The starting design is an 85-residue helical minibinder, modelled against a DUF3781 domain-containing protein.

Target sequence: MGVETAASEELIAGLSKLHTTKLGAERIRRNLSLESEDDVVGWCREQITNPDVKISRKGKNFYVYLDGCEITIHARSCSIITAHVVFKRE

Starting design: QNLKYDEDVAIEFFYFASKVARGAGLNDLADELDRAEDAGPPEEIFRIVIRVRKIVRELRKREYSSDLEDAYKTSRELLRQMLNQ

Here is the predicted structure of the unmutated complex.
Amino acid sequence: MGVETAASEELIAGLSKLHTTKLGAERIRRNLSLESEDDVVGWCREQITNPDVKISRKGKNFYVYLDGCEITIHARSCSIITAHVVFKRE
Amino acid sequence: QNLKYDEDVAIEFFYFASKVARGAGLNDLADELDRAEDAGPPEEIFRIVIRVRKIVRELRKREYSSDLEDAYKTSRELLRQMLNQ
Repeated sequence: MGVETAASEELIAGLSKLHTTKLGAERIRRNLSLESEDDVVGWCREQITNPDVKISRKGKNFYVYLDGCEITIHARSCSIITAHVVFKRE
Repeated sequence: QNLKYDEDVAIEFFYFASKVARGAGLNDLADELDRAEDAGPPEEIFRIVIRVRKIVRELRKREYSSDLEDAYKTSRELLRQMLNQ
């Protein structure tokens, strides 16, 4: 049983630091079928602040779940490592 | 004197390399990779990177799950960027 409420407060407190690499942005766009000009970091921020989001921390990473997508974020730096579709559920 | 070391690329590499190690049942290595950013100087980090490359080469011969293959390919791409190759 994780401490999801504490994890979400921690991640939200670090949102101004949220970033990724060029390769990370390209990976995320490809994995999620986003457009080439889409703001990947902005898209991720919208997921994190959505009231239906589930955020957990495992080890040194936050895992953000919304709408069948998972975003993996390095907690100390707020660097977005990757994102992908986990399953299609209603 | 100035080593081009992108900490964000290294973070991504260790994440995917840990998945490869874990998928192969090498849990002690995966635990080491999960802590690699705390290893200190870049030379210790490179020793870990070299070790993972050897293991990944051996893992290709044993298992071909799609998740492991994707993590392997991603870790190899990130390794090339870290080593400027």

The binder lays its first helix across the target's strands. Its Ile11, Tyr15 and Phe16 cover a patch around target Ile81, while its Asp8 hydrogen-bonds to target His19 and its Glu12 engages target Thr21 and Arg27. From a binder loop, Glu37 pairs with target Lys60 and Arg76, and from the fourth helix, Gln81 rests against target Leu23. Every structure and every effect on binding described here comes from computation rather than experiment. Each trial mutates the incumbent, the best design so far, and is judged against it.

## Trial 1: D8K

Following D8K, the binder is predicted to bind far less tightly. Asp8 hydrogen-bonds to target His19, whereas lysine only lies against it. A long, positive side chain seems a poor substitute for a short hydrogen-bond acceptor, and the starting design stays.

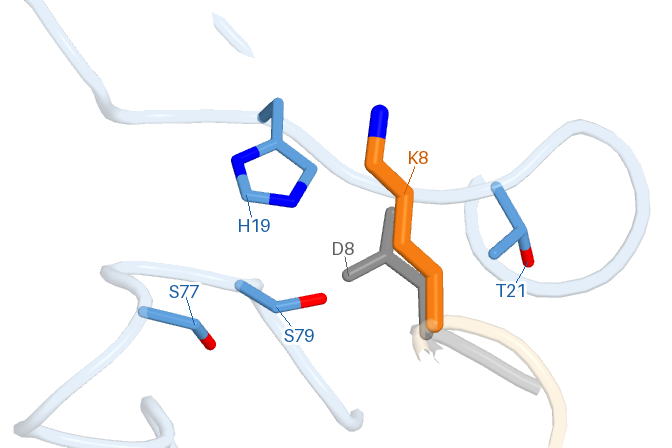
D8K is shown with the old side chain in gray, the new one in orange, and target His19, Thr21, Ser77 and Ser79 in blue. Only one of the repeated predictions is pictured each time, with dashes for its possible hydrogen bonds; the text follows the consensus of the predictions, so the two can differ.

## Trial 2: E37R and E77A

With E37R and E77A, the modelled binder appears to bind much less tightly. Arg37 loses the salt bridges to target Lys60 and Arg76 and the hydrogen bond to His74, while Ala77, on the fourth helix, gives up a marginal contact with target Leu23. Positive charge near two basic residues is the likelier cause, although the mutations are not separated. Neither is kept.

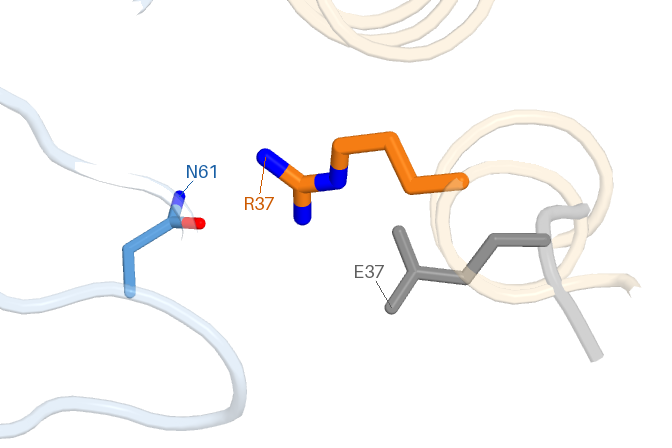
E37R is shown with target Asn61, the old binder superposed on the new pose.

## Trial 3: D38E

D38E leaves the predicted hold on the target about as it was. In the binder loop, Asp38 has no stable partner, whereas the longer glutamate reaches target His74 and Arg76. Binder Glu37 meanwhile loses its salt bridge to target Lys60, so gain and loss may cancel. The incumbent stands.

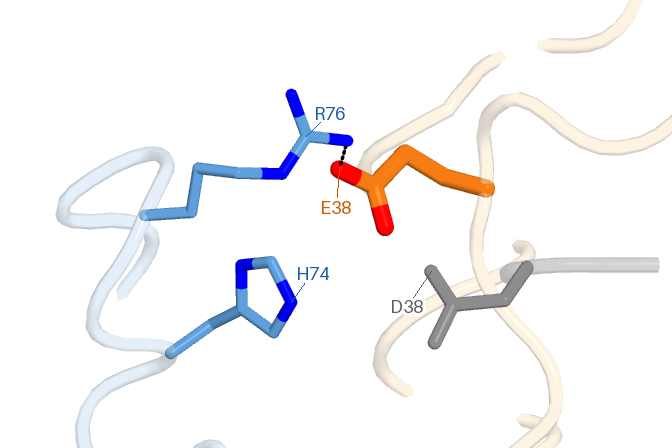
D38E is shown with target His74 and Arg76, the old binder superposed on the new pose.

## Trial 4: D34E

For the D34E variant, the computed interface binds much as before. This second-helix position goes from grazing target Lys60 to hydrogen-bonding with it through the binder backbone, but binder Glu37 loses its salt bridge to target Arg76. The exchange appears even and is not adopted.

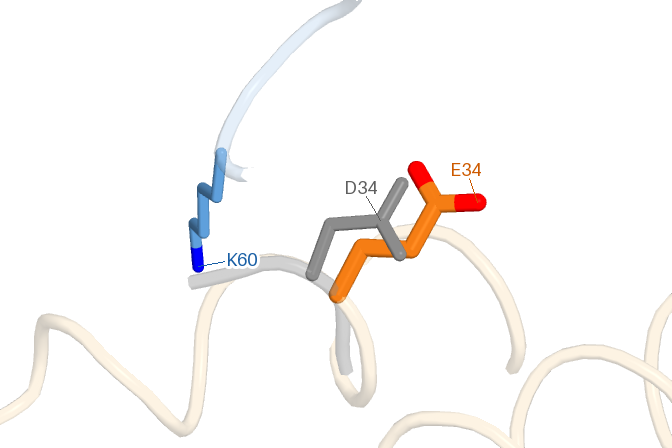
D34E is shown beside target Lys60.

## Trial 5: D34Y and T74Y

Following D34Y and T74Y, the binder is expected to bind less tightly. Both original residues lie at the fringe of the interface. Tyr34 now packs and hydrogen-bonds with target Lys60, and Tyr74, on the fourth helix, meets target Leu23 and the Gly24 backbone. However, binder Glu37 parts from target Arg76, binder Gln81 leaves Leu23, and binder Lys73 approaches the similarly charged target Arg30. These costs may outweigh the new contacts, and the pair is dropped.

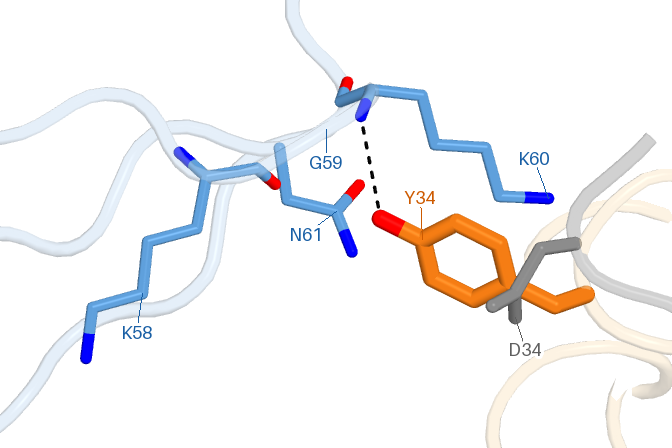
D34Y is shown with target Lys58, Gly59, Lys60 and Asn61.

## Trial 6: D8T and E37S

With D8T and E37S, the binder appears in the model to bind about as tightly. Thr8 keeps the hydrogen bond to target His19 and nestles against Thr21, while Ser37 trades its salt bridges for a hydrogen bond to target Lys60. A new salt bridge from binder Asp70 to target Arg27 may help compensate. The starting design remains the incumbent.

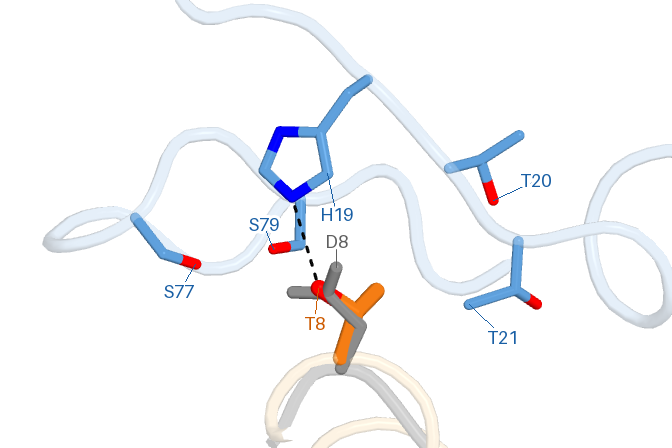
D8T is shown with target His19, Thr20, Thr21, Ser77 and Ser79.

## Trial 7: L78W

L78W leaves the predicted hold on the target tighter. On the fourth helix, Leu78 skims target Leu23 and Arg27, and the tryptophan makes no lasting target contact, so the benefit is presumably indirect. Binder Phe16 gains packing against target Ile81 and binder Asp70 forms a salt bridge with target Arg27, although binder Gln81 leaves Leu23. The larger ring may alter how the helices settle on the target. This variant becomes the incumbent.

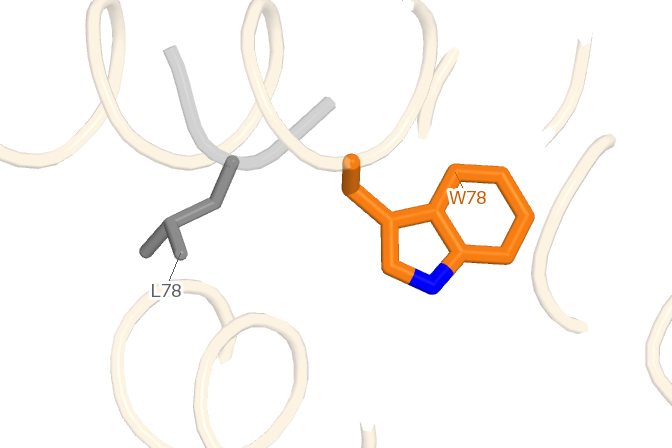
L78W is shown with the old binder superposed on the new pose and no target residue near enough to draw.

## Trial 8: D8H and K73M

For the D8H and K73M variant, the interface is predicted to bind worse. In the incumbent, Asp8 hydrogen-bonds to target His19 and Ser79; histidine keeps only the bond to Ser79. Met73 removes a fourth-helix positive charge near target Arg30, which should in principle help, so suspicion falls on His8, without proof. Both mutations are discarded.

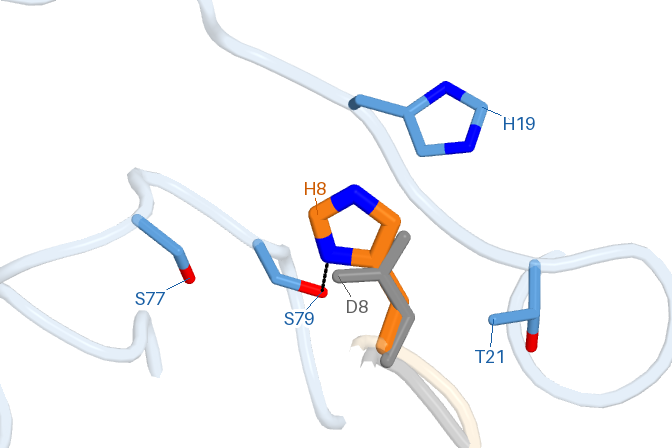
D8H is shown with target His19, Thr21, Ser77 and Ser79.

## Trial 9: F16N and E37V

Following F16N and E37V, the binder is predicted to bind far less tightly. The variant cannot be placed reliably, so its contacts are unknown. It lacks both the ring that covers target Arg27, Ile81 and Thr82 and the carboxylate that engages target Lys60 and His74. Either loss could matter, and the incumbent stays.

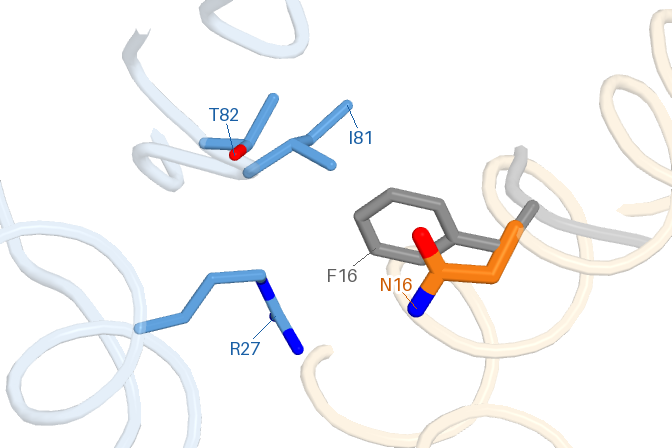
F16N is shown with target Arg27, Ile81 and Thr82.

## Trial 10: D38E

With D38E, now alongside Trp78, the modelled binder appears to bind about as tightly. Asp38 already pairs with target Arg76 in this incumbent, and glutamate adds a salt bridge to target Lys60. The contacts do not explain why this brings no gain, and the mutation is not kept.

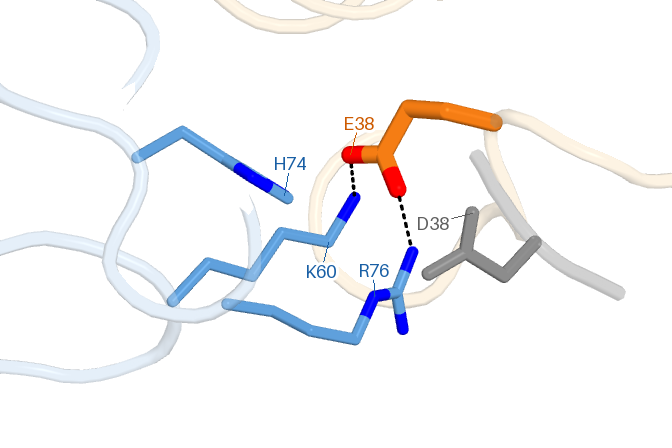
D38E is shown with target Lys60, His74 and Arg76.

## Trial 11: D38T and E77R

D38T and E77R leave the computed hold essentially as it was. Thr38 replaces the salt bridge to target Arg76 with a hydrogen bond, while binder Glu7 picks up a salt bridge to that arginine, perhaps compensating. Arg77 leans on target Leu23 as glutamate does, suggesting that this contact depends little on charge. The incumbent is unchanged.

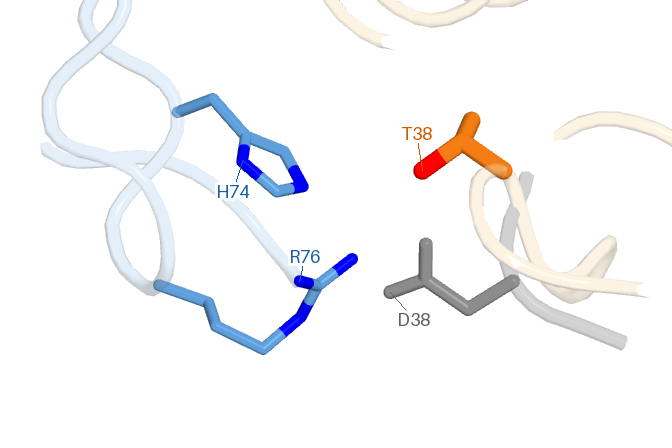
D38T is shown with target His74 and Arg76.

## Trial 12: E37D and F46L

For the E37D and F46L variant, the interface is predicted to bind better. The shorter Asp37 withdraws from target Lys60 and His74 and only brushes Arg76. In this design binder Asp38 engages all three, and binder Asp8 gains packing against target His19. Position 46, on the binder's third helix, has no persistent target contact with either side chain. The loop may fit better this way, but neither mutation can be credited alone. Both join L78W in the new incumbent.

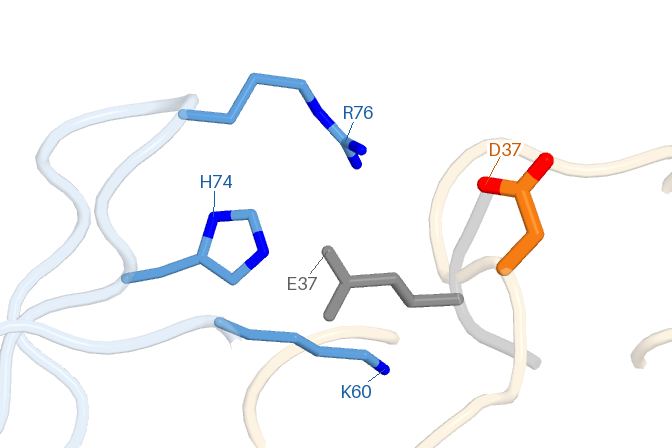
E37D is shown with target Lys60, His74 and Arg76.

## Trial 13: D38E

Following D38E, now next to Asp37, the binder is expected to bind about as tightly as the incumbent. Glutamate preserves the salt bridges to target Lys60 and Arg76, and touches His74 without the hydrogen bond. The extra length seems to offer nothing, and Asp38 stays.

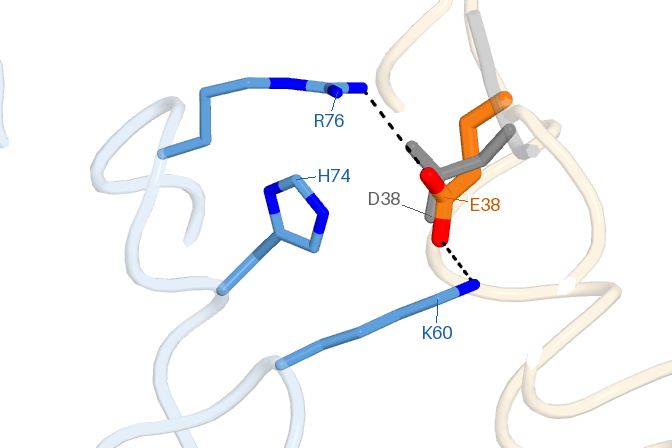
D38E is shown among target Lys60, His74 and Arg76.

## Trial 14: E12G and A36F

With E12G and A36F, the modelled binder appears to bind far less tightly. Gly12 forfeits the hydrogen bond to target Thr21, the salt bridge to Arg27 and most contact with Ile81, and may also destabilize the first helix. In the binder loop, Phe36 keeps alanine's backbone hydrogen bond to target Lys60. The loss of Glu12 is therefore the more plausible cause, and the pair is rejected.

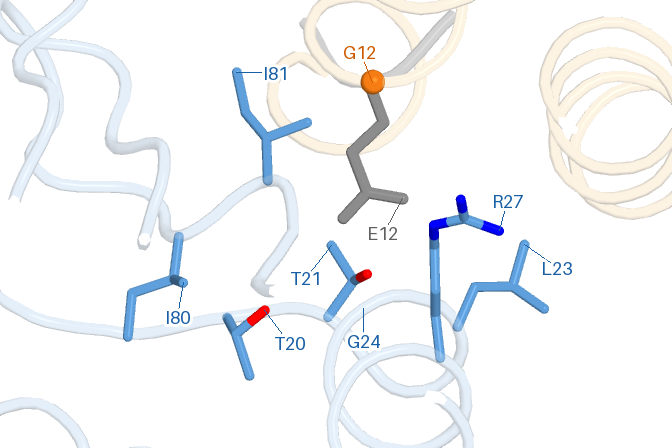
E12G is shown with nearby target residues, including Thr21, Arg27 and Ile81.

## Trial 15: F16E

F16E leaves the predicted hold much looser. Glutamate forms a salt bridge with target Arg27 but gives up the ring's packing against Arg27, Ile81 and Thr82, and binder Glu12 also slips off Ile81. A charge pair evidently does not replace broad nonpolar cover here, so Phe16 is retained.

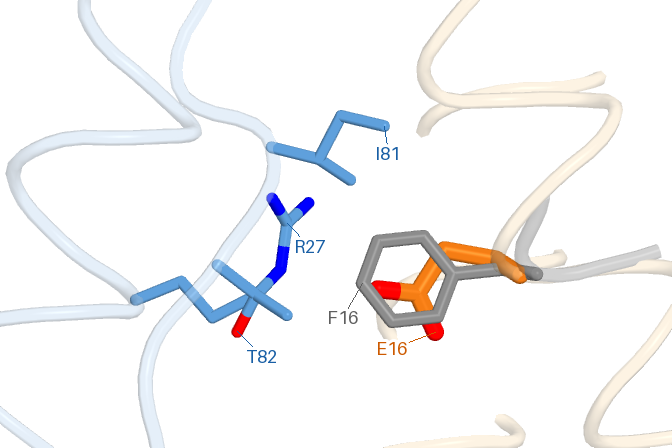
F16E is shown with target Arg27, Ile81 and Thr82.

## Trial 16: D8Y

For the D8Y variant, the computed interface binds worse. Tyrosine rests against target His19 but loses aspartate's hydrogen bonds to His19 and Ser79 and its contact with Thr21. Together with the lysine, threonine and histidine variants, this suggests a site suited to a compact polar side chain. Asp8 stays.

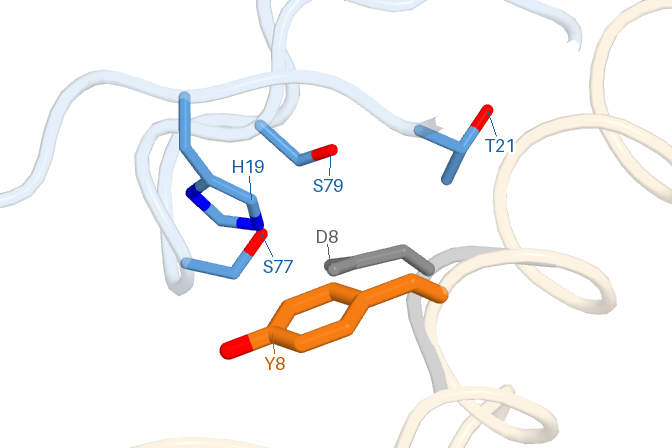
D8Y is shown with target His19, Thr21, Ser77 and Ser79.

## Trial 17: D38E and R47K

Following D38E and R47K, the binder is predicted to bind about as tightly as before. Glu38 holds target Lys60 but loses aspartate's bonds to Arg76 and His74, while position 47, on the binder's third helix, stays out of steady contact. The contacts do not show why these losses cost so little. Neither mutation is carried forward.

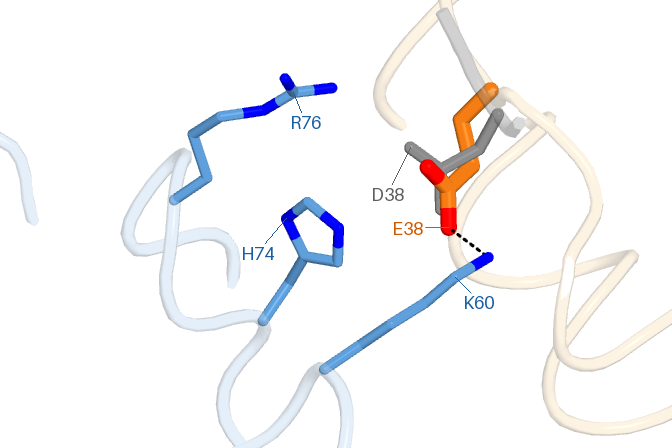
D38E is shown near target Lys60, His74 and Arg76.

## Trial 18: E12D and D37A

With E12D and D37A, predicted binding appears far weaker. No dependable pose emerges, so any explanation rests on the incumbent's contacts. Asp12 keeps the charge but may be too short to span target Thr21, Arg27 and Ile81. Ala37 removes only a faint contact with target Arg76, though the lost charge could also contribute. The incumbent stands.

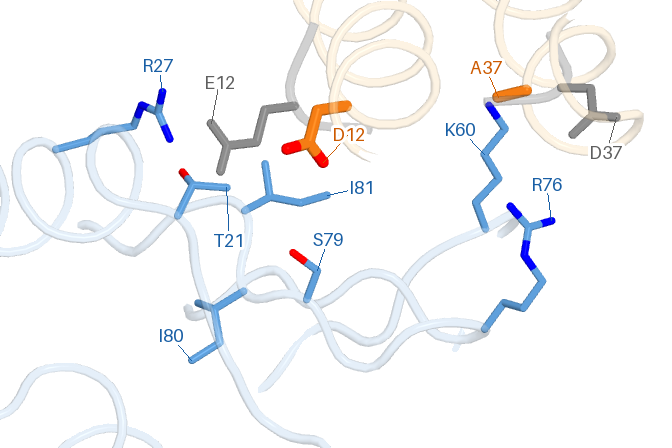
E12D and D37A are superposed on the earlier design's pose, with target residues including Thr21, Arg27, Lys60, Arg76 and Ile81.

## Trial 19: D70I and T74M

D70I and T74M leave the predicted hold looser. On the fourth helix, Ile70 still lies against target Arg27 but cannot form aspartate's salt bridges to Arg27 and Arg30. Met74, like threonine, scarcely reaches the target. The lost charge pairs are the likelier cause, and neither mutation is kept.

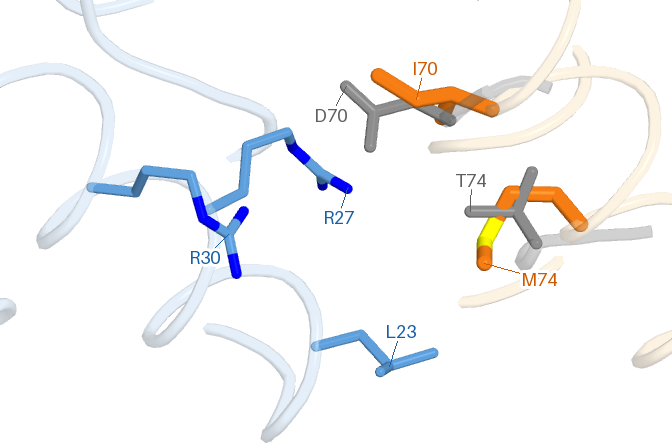
D70I and T74M are shown with target Leu23, Arg27 and Arg30.

## The best design and the target's preferences

The best design is that of trial 12, which carries E37D, F46L and L78W. Its interface is modelled with confidence, and it is predicted to bind far more tightly than the start.

Final design: QNLKYDEDVAIEFFYFASKVARGAGLNDLADELDRADDAGPPEEILRIVIRVRKIVRELRKREYSSDLEDAYKTSREWLRQMLNQ

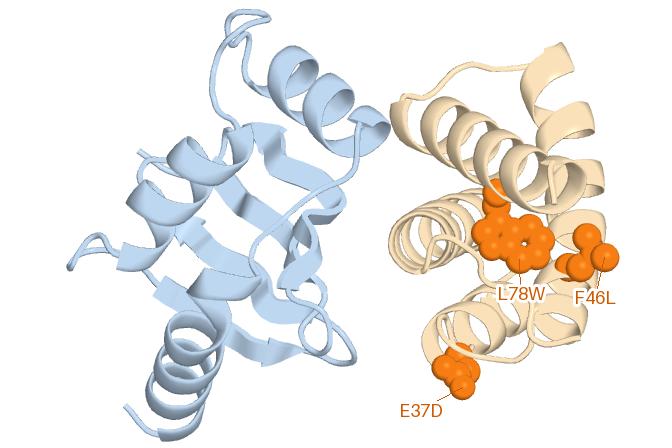
The final complex is shown with the target in pale blue, the binder in pale orange and the side chains that differ from the start as orange spheres.

The predictions favor an interface carried by the binder's first helix. Ile11, Tyr15 and Phe16 provide nonpolar cover around target Ile81, although only position 16 is varied here. Beside them, the models prefer a compact hydrogen-bonding residue at binder position 8, facing target His19 and Ser79, and probably a full-length glutamate at position 12, facing target Thr21 and Arg27.

On the flanks, they favor acidic side chains: binder Asp38 meets target Lys60 and Arg76, a role glutamate fills about equally well, and binder Asp70 meets target Arg27 and Arg30. Binder Trp78, and Asp37 together with Leu46, appear to help indirectly. The predictions argue against bulky or positive residues at position 8 and against replacing the ring at 16 with a polar group. Less certainly, because the evidence comes from paired mutations, they also disfavor a shorter side chain at 12, a positive charge at 37 and the loss of the acid at 70.